# Nanobody variants against a Methanobacteriaceae plasmid stabilization protein

The target was a plasmid stabilization protein from Methanobacteriaceae, or possibly one domain of it.

Target sequence: MNYKLFEHDKAKKFFKKHEKNKKLLLRINKEYKNILKNPFNSAYKELNSVKCPKCHRARVGNYRIIFYISERKGFIEIIDIIPRKDDYKLF

Starting nanobody, numbered sequentially rather than by an antibody scheme: EVQLVESGGGLVQPGRSLTLSCAASGSDFEIFAMGWYRQAPGKQRELVAAIGIFGIKYADSVKGRFTISRDNAKNSIYLQMNSLRPEDTALYYCARLIRLGYPPDYWGQGTQVTVSS

The two are predicted to dock like this:
């Protein structure tokens, strides 16, 4: 199934905030492509978060990409990109 | 380091078509956005078209006439310019962007397009 990628405002703001860190942004771009190729990879663990109960996470260094798979609509929604230290915000 | 090399410029009559090409050196071409910018004499450089993971953006002045495309296997982007007008006369630059809407981090040397009778 070929998914389309949709990026939420929080993820767009992350890119803007870190625009000088080209190495980080490159790694996130590459992980976006990996998610599109195989969004059901077992490495993308499901989050049991009250704020996003069916979200998944992909690790990129000290950050995590939080995404949701809308299978019926054929979208992968990038909800947020958060520092690893902020994991408690999802609970 | 990335090098961008444009080609395909020239002198054409109004109403005619022209295709610009840009070849990029380096690895991981497919994870970047790429764009075409132009600068007419005495004017500021402006975005013409850009292509990235999330889609394509065109300047209003070229919508419906110009088409950007990319071939990741050849590390290249193209600009098909149809129905050319004298106001399209400019030096056209290939650029690399981390993503659409961000400032370019690398520029080519440019290729001249002149639209004149």
């Amino acid at each position: 199934m070929n998914y389309k990628l949709f990026e939420h405002d929080k993820a767009k703001k992350f890119f803007k905030k870190h625009e000088k860190n080209k190495k980080l942004l490159l790694r996130i771009n590459k992980e976006y492509k990996n998610i599109l190729k195989n969004p059901f990879n077992s490495a993308y663990k499901e989050l049991n978060s009250v704020k996003c109960p069916k979200c998944h996470r992909a690790r990129v260094g000290n950050y995590r990409i939080i995404f949701y798979i809308s299978e019926r609509k054929g979208f992968i929604e990038i909800i947020d990109i958060i520092p690893r230290k902020d994991d408690y915000k999802l609970f | 380091e990335v090098q961008l090399v444009e080609s395909g410029g020239g002198l054409v009559q109004p109403g005619r078509s022209l295709t610009l090409s840009c070849a990029a050196s380096g690895s991981d071409f497919e994870i970047f956005a790429m764009g075409w910018y132009r600068q007419a004499p005495g004017k500021q450089r402006e975005l013409v078209a850009a292509i990235g993971i999330f889609g394509i953006k065109y300047a209003d002045s070229v919508k419906g006439r110009f088409t950007i495309s990319r071939d990741n296997a050849k590390n290249s982007i193209y600009l098909q310019m149809n129905s050319l007008r004298p106001e399209d006369t400019a030096l056209y630059y290939c650029a690399r962007l981390i993503r659409l809407g961000y400032p370019p981090d690398y520029w080519g040397q440019g290729t001249q397009v002149t639209v004149s009778s």

Every binding outcome here was computed from the interface of a predicted structure, and neither structures nor outcomes were measured.

## CDR3 and its neighboring loops

Round 1 made two mutations in the binder's CDR3, R99L and Y102E. Arg99 had formed a salt bridge with target Glu7 and rested against target Phe15, while Tyr102 had hydrogen-bonded to the Phe15 backbone and touched target Glu19. The pair was predicted to render the binder far less sticky than the starting design. No reliable bound arrangement emerged, perhaps because a charge pair was lost and a new carboxylate faced the acidic Glu19.

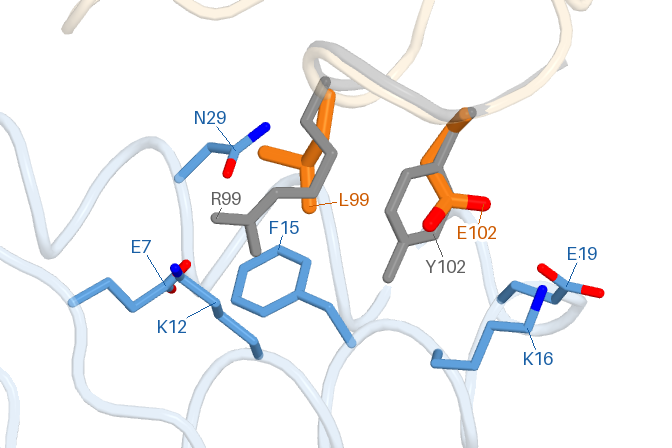
R99L and Y102E laid onto the starting design's pose near target Glu7, Phe15 and Glu19, with old side chains gray, new ones orange and target residues blue. Dashes in these pictures mark polar contacts in a single prediction; the discussion ignores those that don't recur across predictions.

Round 2 combined R99F and Y102M with F32I in CDR1, where binder Phe32 had leaned on target Leu26. The modelled interaction suffered, and the variant could not be placed with confidence. All three replacements were hydrophobic, so none could have supplied the polar bonds of the original CDR3 side chains.

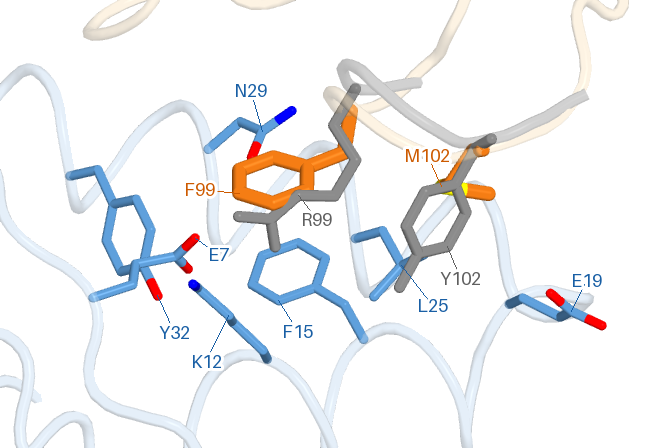
Y102M and R99F near target Glu7, Phe15, Glu19 and Leu25.

Round 3 replaced the same three binder residues through F32P, R99N and Y102H. The predicted effect was strongly unfavorable for binding, and the binder's position was uncertain. Asparagine and histidine can form hydrogen bonds but may have lacked the reach, and proline may have distorted CDR1.

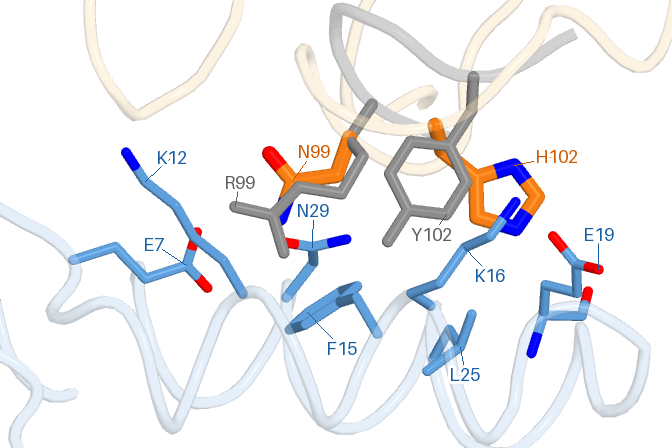
Y102H and R99N near target Glu7, Phe15 and Glu19.

Round 4 spanned all three loops with I31V, G52N and R99G. Binder Ile31 had contacted target Asn29 and Lys33, with a backbone hydrogen bond to Asn29. Gly52 had no regular partner, and Arg99 had paired with target Glu7. These mutations left the binder much less sticky in the prediction, without a dependable pose. Removing the arginine side chain was a plausible cause, although the three effects could not be separated.

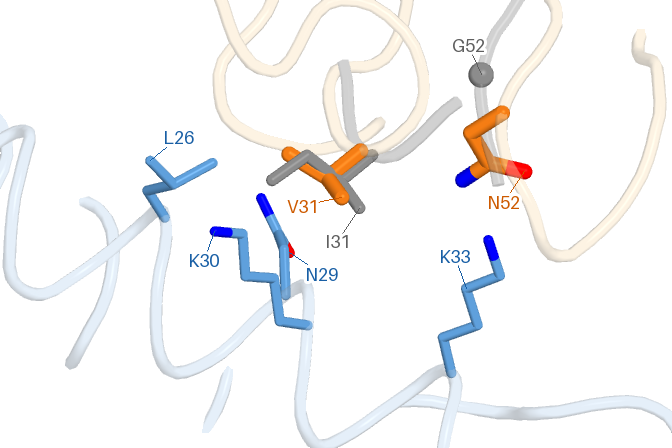
I31V and G52N near target Leu26, Asn29, Lys30 and Lys33.

Round 5 introduced I53T and F54H in CDR2 and I98Y in CDR3. Binder Ile53 and Phe54 had both covered Leu5 on a target strand, and Phe54 had also reached target Glu7 and Tyr32. Ile98 had touched target Lys22 and hydrogen-bonded through its backbone to target Asn29. The computed interaction suffered badly, and no convincing complex resulted even with Arg99 present. More polar CDR2 side chains may have suited Leu5 poorly, or the new tyrosine may have been too bulky.

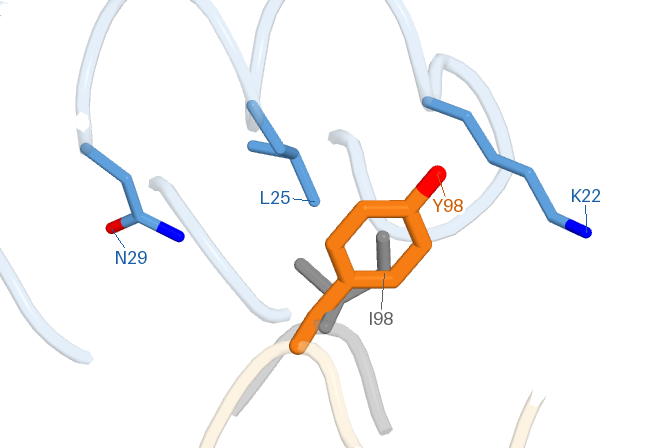
I98Y near target Lys22, Leu25 and Asn29.

Round 6 tested F54G, R99L and P103G. Binder Phe54 and Arg99 had shared target Glu7 as a partner, whereas Pro103 had made no consistent contact. The expected effect on binding was highly unfavorable, and the bound geometry was unresolved. Beyond the loss of a ring and a charge, two new glycines may have loosened the loops. The starting design remained the running best.

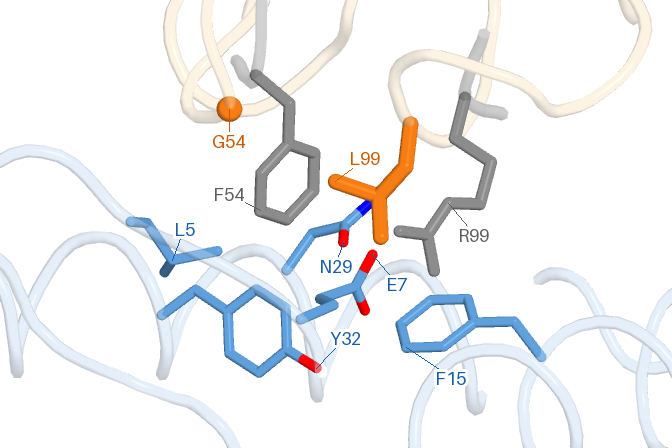
R99L and F54G near target Leu5, Glu7, Phe15 and Tyr32.

## CDR1 and binder position 102

Round 7 made the single CDR1 mutation D28E, at an aspartate that had only grazed target Lys30. It was predicted to make the binder stickier, and the variant became the running best. Glu28 formed a salt bridge with Lys30, which lay on a target helix. Since the charge was unchanged, the extra methylene group probably made the lysine easier to reach.

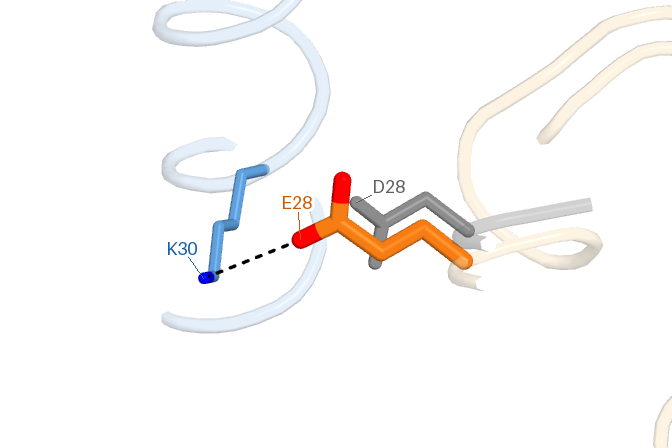
D28E beside target Lys30.

Round 8 applied E28D, I31V and Y102S to this design. Binder Glu28 had paired with target Lys30, and Ile31 had lain against target Asn29, Lys30 and Lys33. Tyr102 had bonded to the target's Phe15 backbone and touched its Glu19 and Leu25. The predicted interaction suffered. Asp28 held the salt bridge this time, so the longer acid was not essential for it. Val31 lost Lys33 and Ser102 had no lasting contact, suggesting that the smaller side chains covered too little of the target.

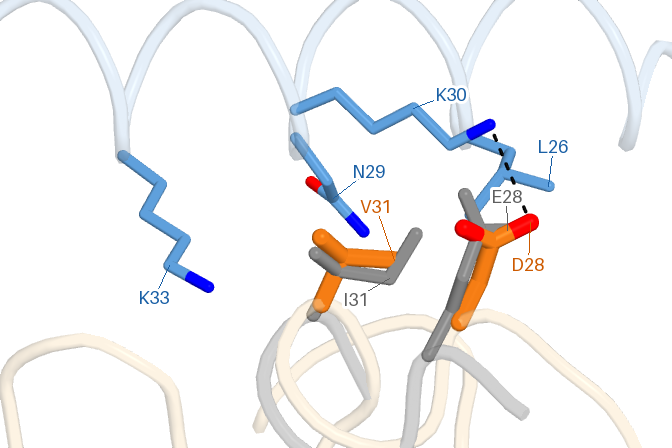
I31V and E28D near target Asn29, Lys30 and Lys33.

Round 9 paired F32Y with Y102K, changing the binder's ring on target Leu26 and its tyrosine beside target Phe15, Glu19 and Leu25. The computed effect was favorable for binding, and both mutations joined D28E in the running best. Binder Tyr32 stayed on Leu26, Lys102 exchanged the tyrosine's contacts for a salt bridge with Glu19, and binder Ile98 picked up contact with target Lys22. The new charge pair may have helped, but neither mutation was tested alone.

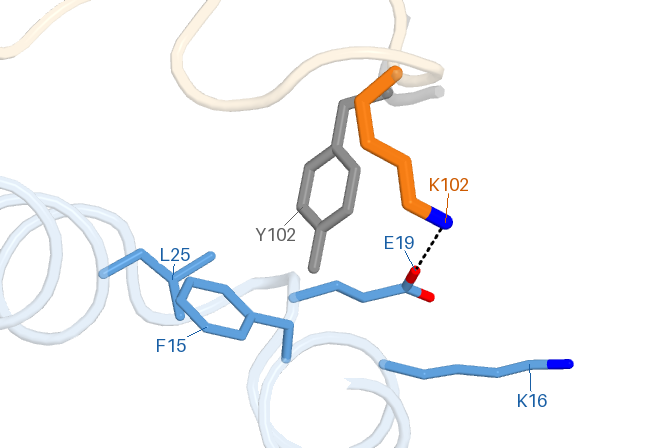
Y102K near target Phe15, Lys16, Glu19 and Leu25.

## Around target Leu5 and Glu7

Round 10 tested R99F alone, replacing the binder arginine that had bridged to target Glu7 and lain against target Phe15. In the model, it rendered the binder far less sticky than the running best, with no trustworthy placement. An aromatic ring could in principle suit Phe15, but it offered Glu7 no positive charge.

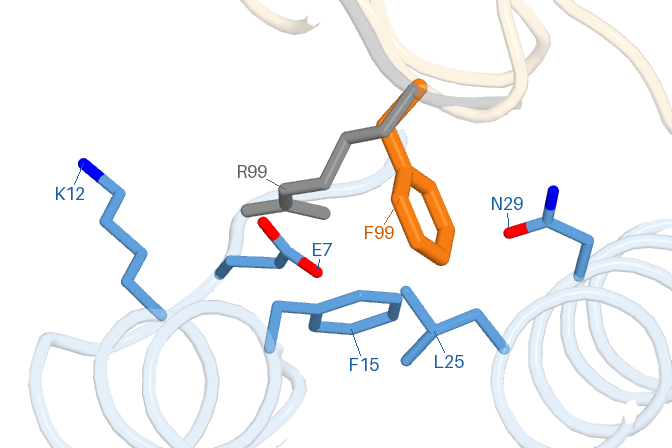
R99F laid onto the earlier design's pose near target Glu7, Lys12 and Phe15.

Round 11 made I53H in CDR2, where the isoleucine of the running best had contacted target Asn29 and Lys33. The interaction with this variant was predicted to suffer. His53 touched target Leu5 and Asn29, and binder Glu30 gained a salt bridge with Lys33. These contacts did not readily explain the decline.

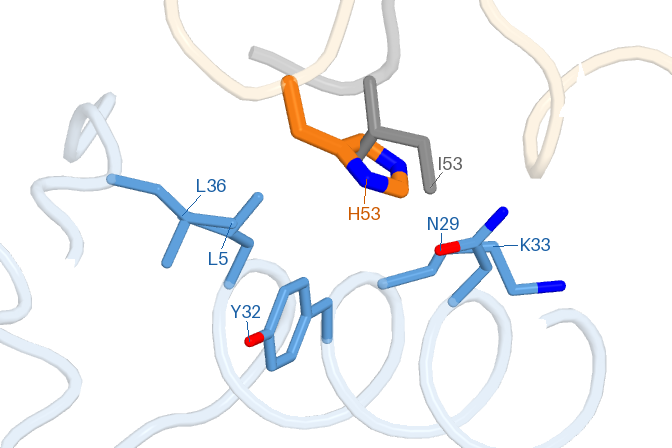
I53H near target Leu5, Asn29, Tyr32 and Lys33.

Round 12 combined I31D, F54N and R99Q. Binder Ile31 had sat among target Leu26, Asn29 and Lys30, Phe54 against target Leu5, Glu7 and Tyr32, and Arg99 against target Glu7 and Phe15. The modelled effect was very unfavorable for binding, and no clear binding mode appeared. The variant probably gave up nonpolar packing along with its salt bridge to Glu7.

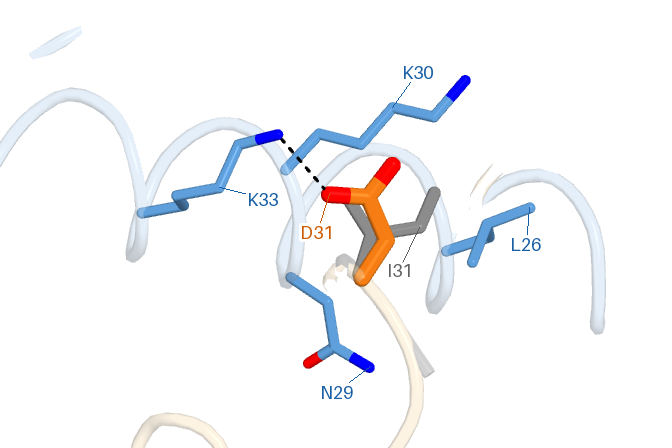
I31D near target Leu26, Asn29, Lys30 and Lys33.

Round 13 made only R99N, placing a short, neutral amide where the binder had met target Glu7 and Phe15. The mutation was expected to leave the binder much less sticky, and its contacts could not be assigned reliably. Hydrogen-bonding ability alone apparently could not stand in for arginine's length and charge.

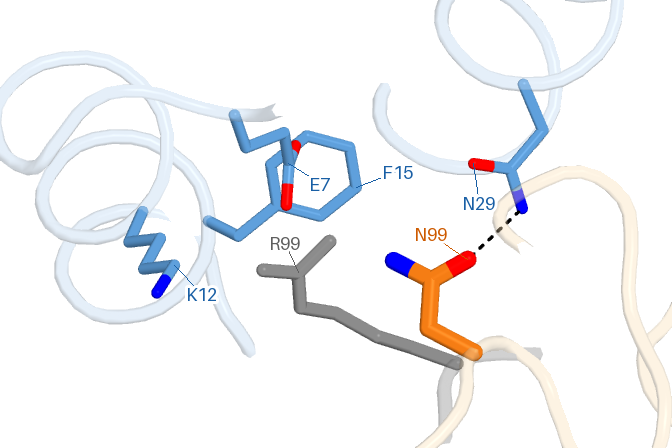
R99N near target Glu7, Lys12 and Phe15.

Round 14 removed the same side chain entirely with R99G. The computed interaction suffered severely, again without a well-defined pose. Because a large ring, a small amide and no side chain all fared poorly, the likely cause was the absence of arginine rather than a clash from its replacement.

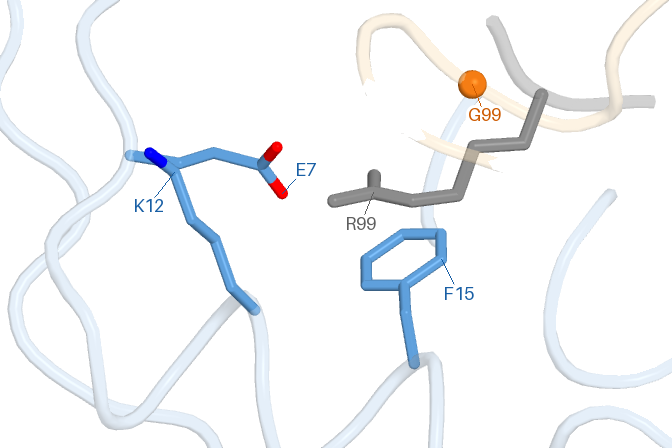
R99G near target Glu7, Lys12 and Phe15.

Round 15 brought together F54T, R99V and K102Y. Binder Phe54 had touched target Leu5, Glu7 and Tyr32, while Arg99 and Lys102 had formed salt bridges with target Glu7 and Glu19, respectively. The predicted effect was strongly unfavorable for binding. Thr54 kept its other partners but lost Leu5, Val99 touched only target Phe15, and Tyr102 rested on Glu19. Binder Ile53 gained contact with target Tyr32, which seemingly could not offset the missing charge pairs and Leu5 packing.

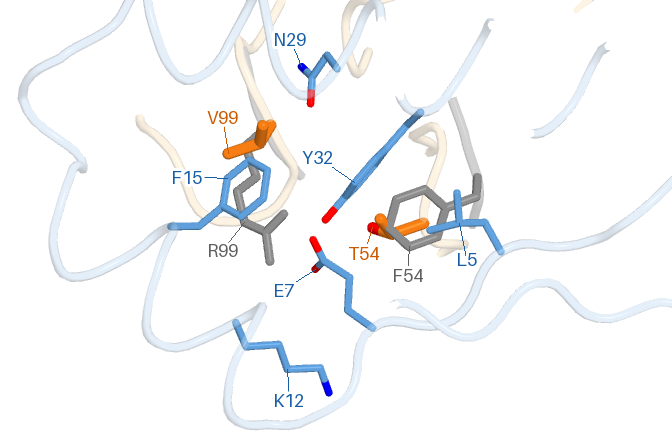
F54T and R99V near target Leu5, Glu7, Phe15 and Tyr32.

Round 16 applied I53Y, F54M and K102Y to the running best, still the round 9 design. Binder Ile53 had contacted target Asn29 and Lys33, Phe54 had covered target Leu5, Glu7 and Tyr32, and Lys102 had paired with target Glu19. Together the mutations were predicted to make the binder stickier, and all three were carried forward.

Tyr53 spread across target Leu5, Asn29, Tyr32 and Leu36 and hydrogen-bonded to the Asn29 backbone, while Met54 retained Leu5 and Glu7. Tyr102 recovered its bond to the target's Phe15 backbone and lay against target Glu19 and Leu25. Elsewhere, binder Glu30 gained a salt bridge with target Lys33, and binder Ile31 lost target Leu26. The broad reach of Tyr53, perhaps accommodated by the flexible methionine, was a plausible explanation, though no variant isolated it.

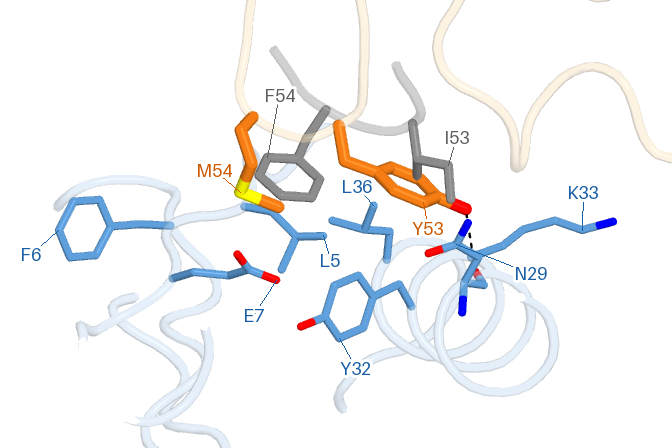
I53Y and F54M near target Leu5, Glu7, Asn29, Tyr32 and Leu36.

## The CDR1 edge at target Lys30

Round 17 made E28I, replacing the binder glutamate that had paired with target Lys30. The modelled interaction suffered greatly, and the mutation was not kept. Ile28 found no stable partner, and binder Tyr53 lost both its packing and its hydrogen bond with target Asn29. The salt bridge may therefore have helped seat the neighboring loop as well as CDR1.

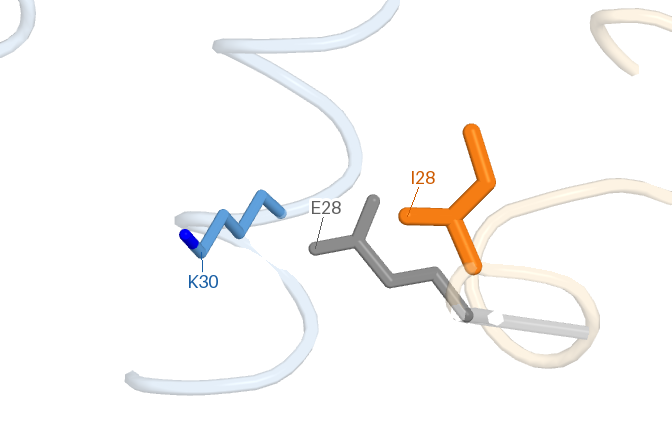
E28I beside target Lys30.

## The whole interface

The best design overall came from round 16 and differed from the start by D28E, F32Y, I53Y and F54M. It ranked far above the starting design in predicted binding, although its modelled interface was only moderately confident.

Final sequence: EVQLVESGGGLVQPGRSLTLSCAASGSEFEIYAMGWYRQAPGKQRELVAAIGYMGIKYADSVKGRFTISRDNAKNSIYLQMNSLRPEDTALYYCARLIRLGYPPDYWGQGTQVTVSS

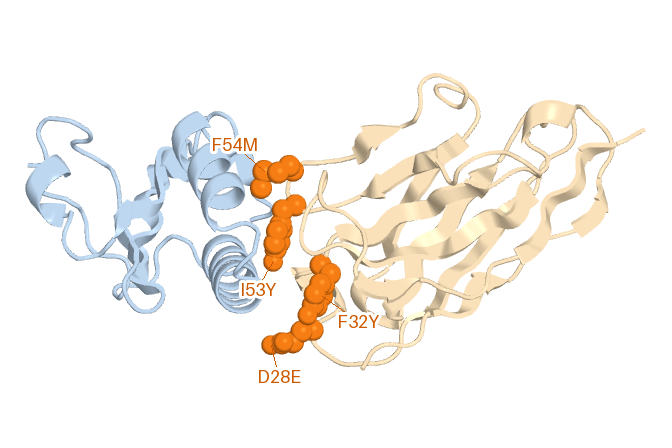
The final complex, with the target pale blue, the binder pale orange and the side chains that differ from the start as orange spheres.

The predictions most consistently favored arginine at binder position 99, where one long, positive side chain served both target Glu7 and Phe15. They also favored glutamate at position 28, facing target Lys30. Single mutations supported both preferences.

The other preferences rested mainly on combined mutations. In CDR2, the predictions favored tyrosine at 53, spanning the target's strand and helix, beside a sizable nonpolar residue at 54, methionine in the best design. That design also had an aromatic ring at 32 against target Leu26, Glu30 opposite target Lys33, and isoleucines at 31 and 98 whose backbones bonded to target Asn29. At binder position 102, tyrosine and lysine each appeared in improved variants, engaging target Glu19 by packing or by charge.

The changes to avoid, by these predictions, were replacing Arg99, exchanging the acid at 28 for a nonpolar residue such as isoleucine, and placing histidine at 53. Small or polar replacements at 31 and 54 appeared only in poorer variants, though always alongside other mutations.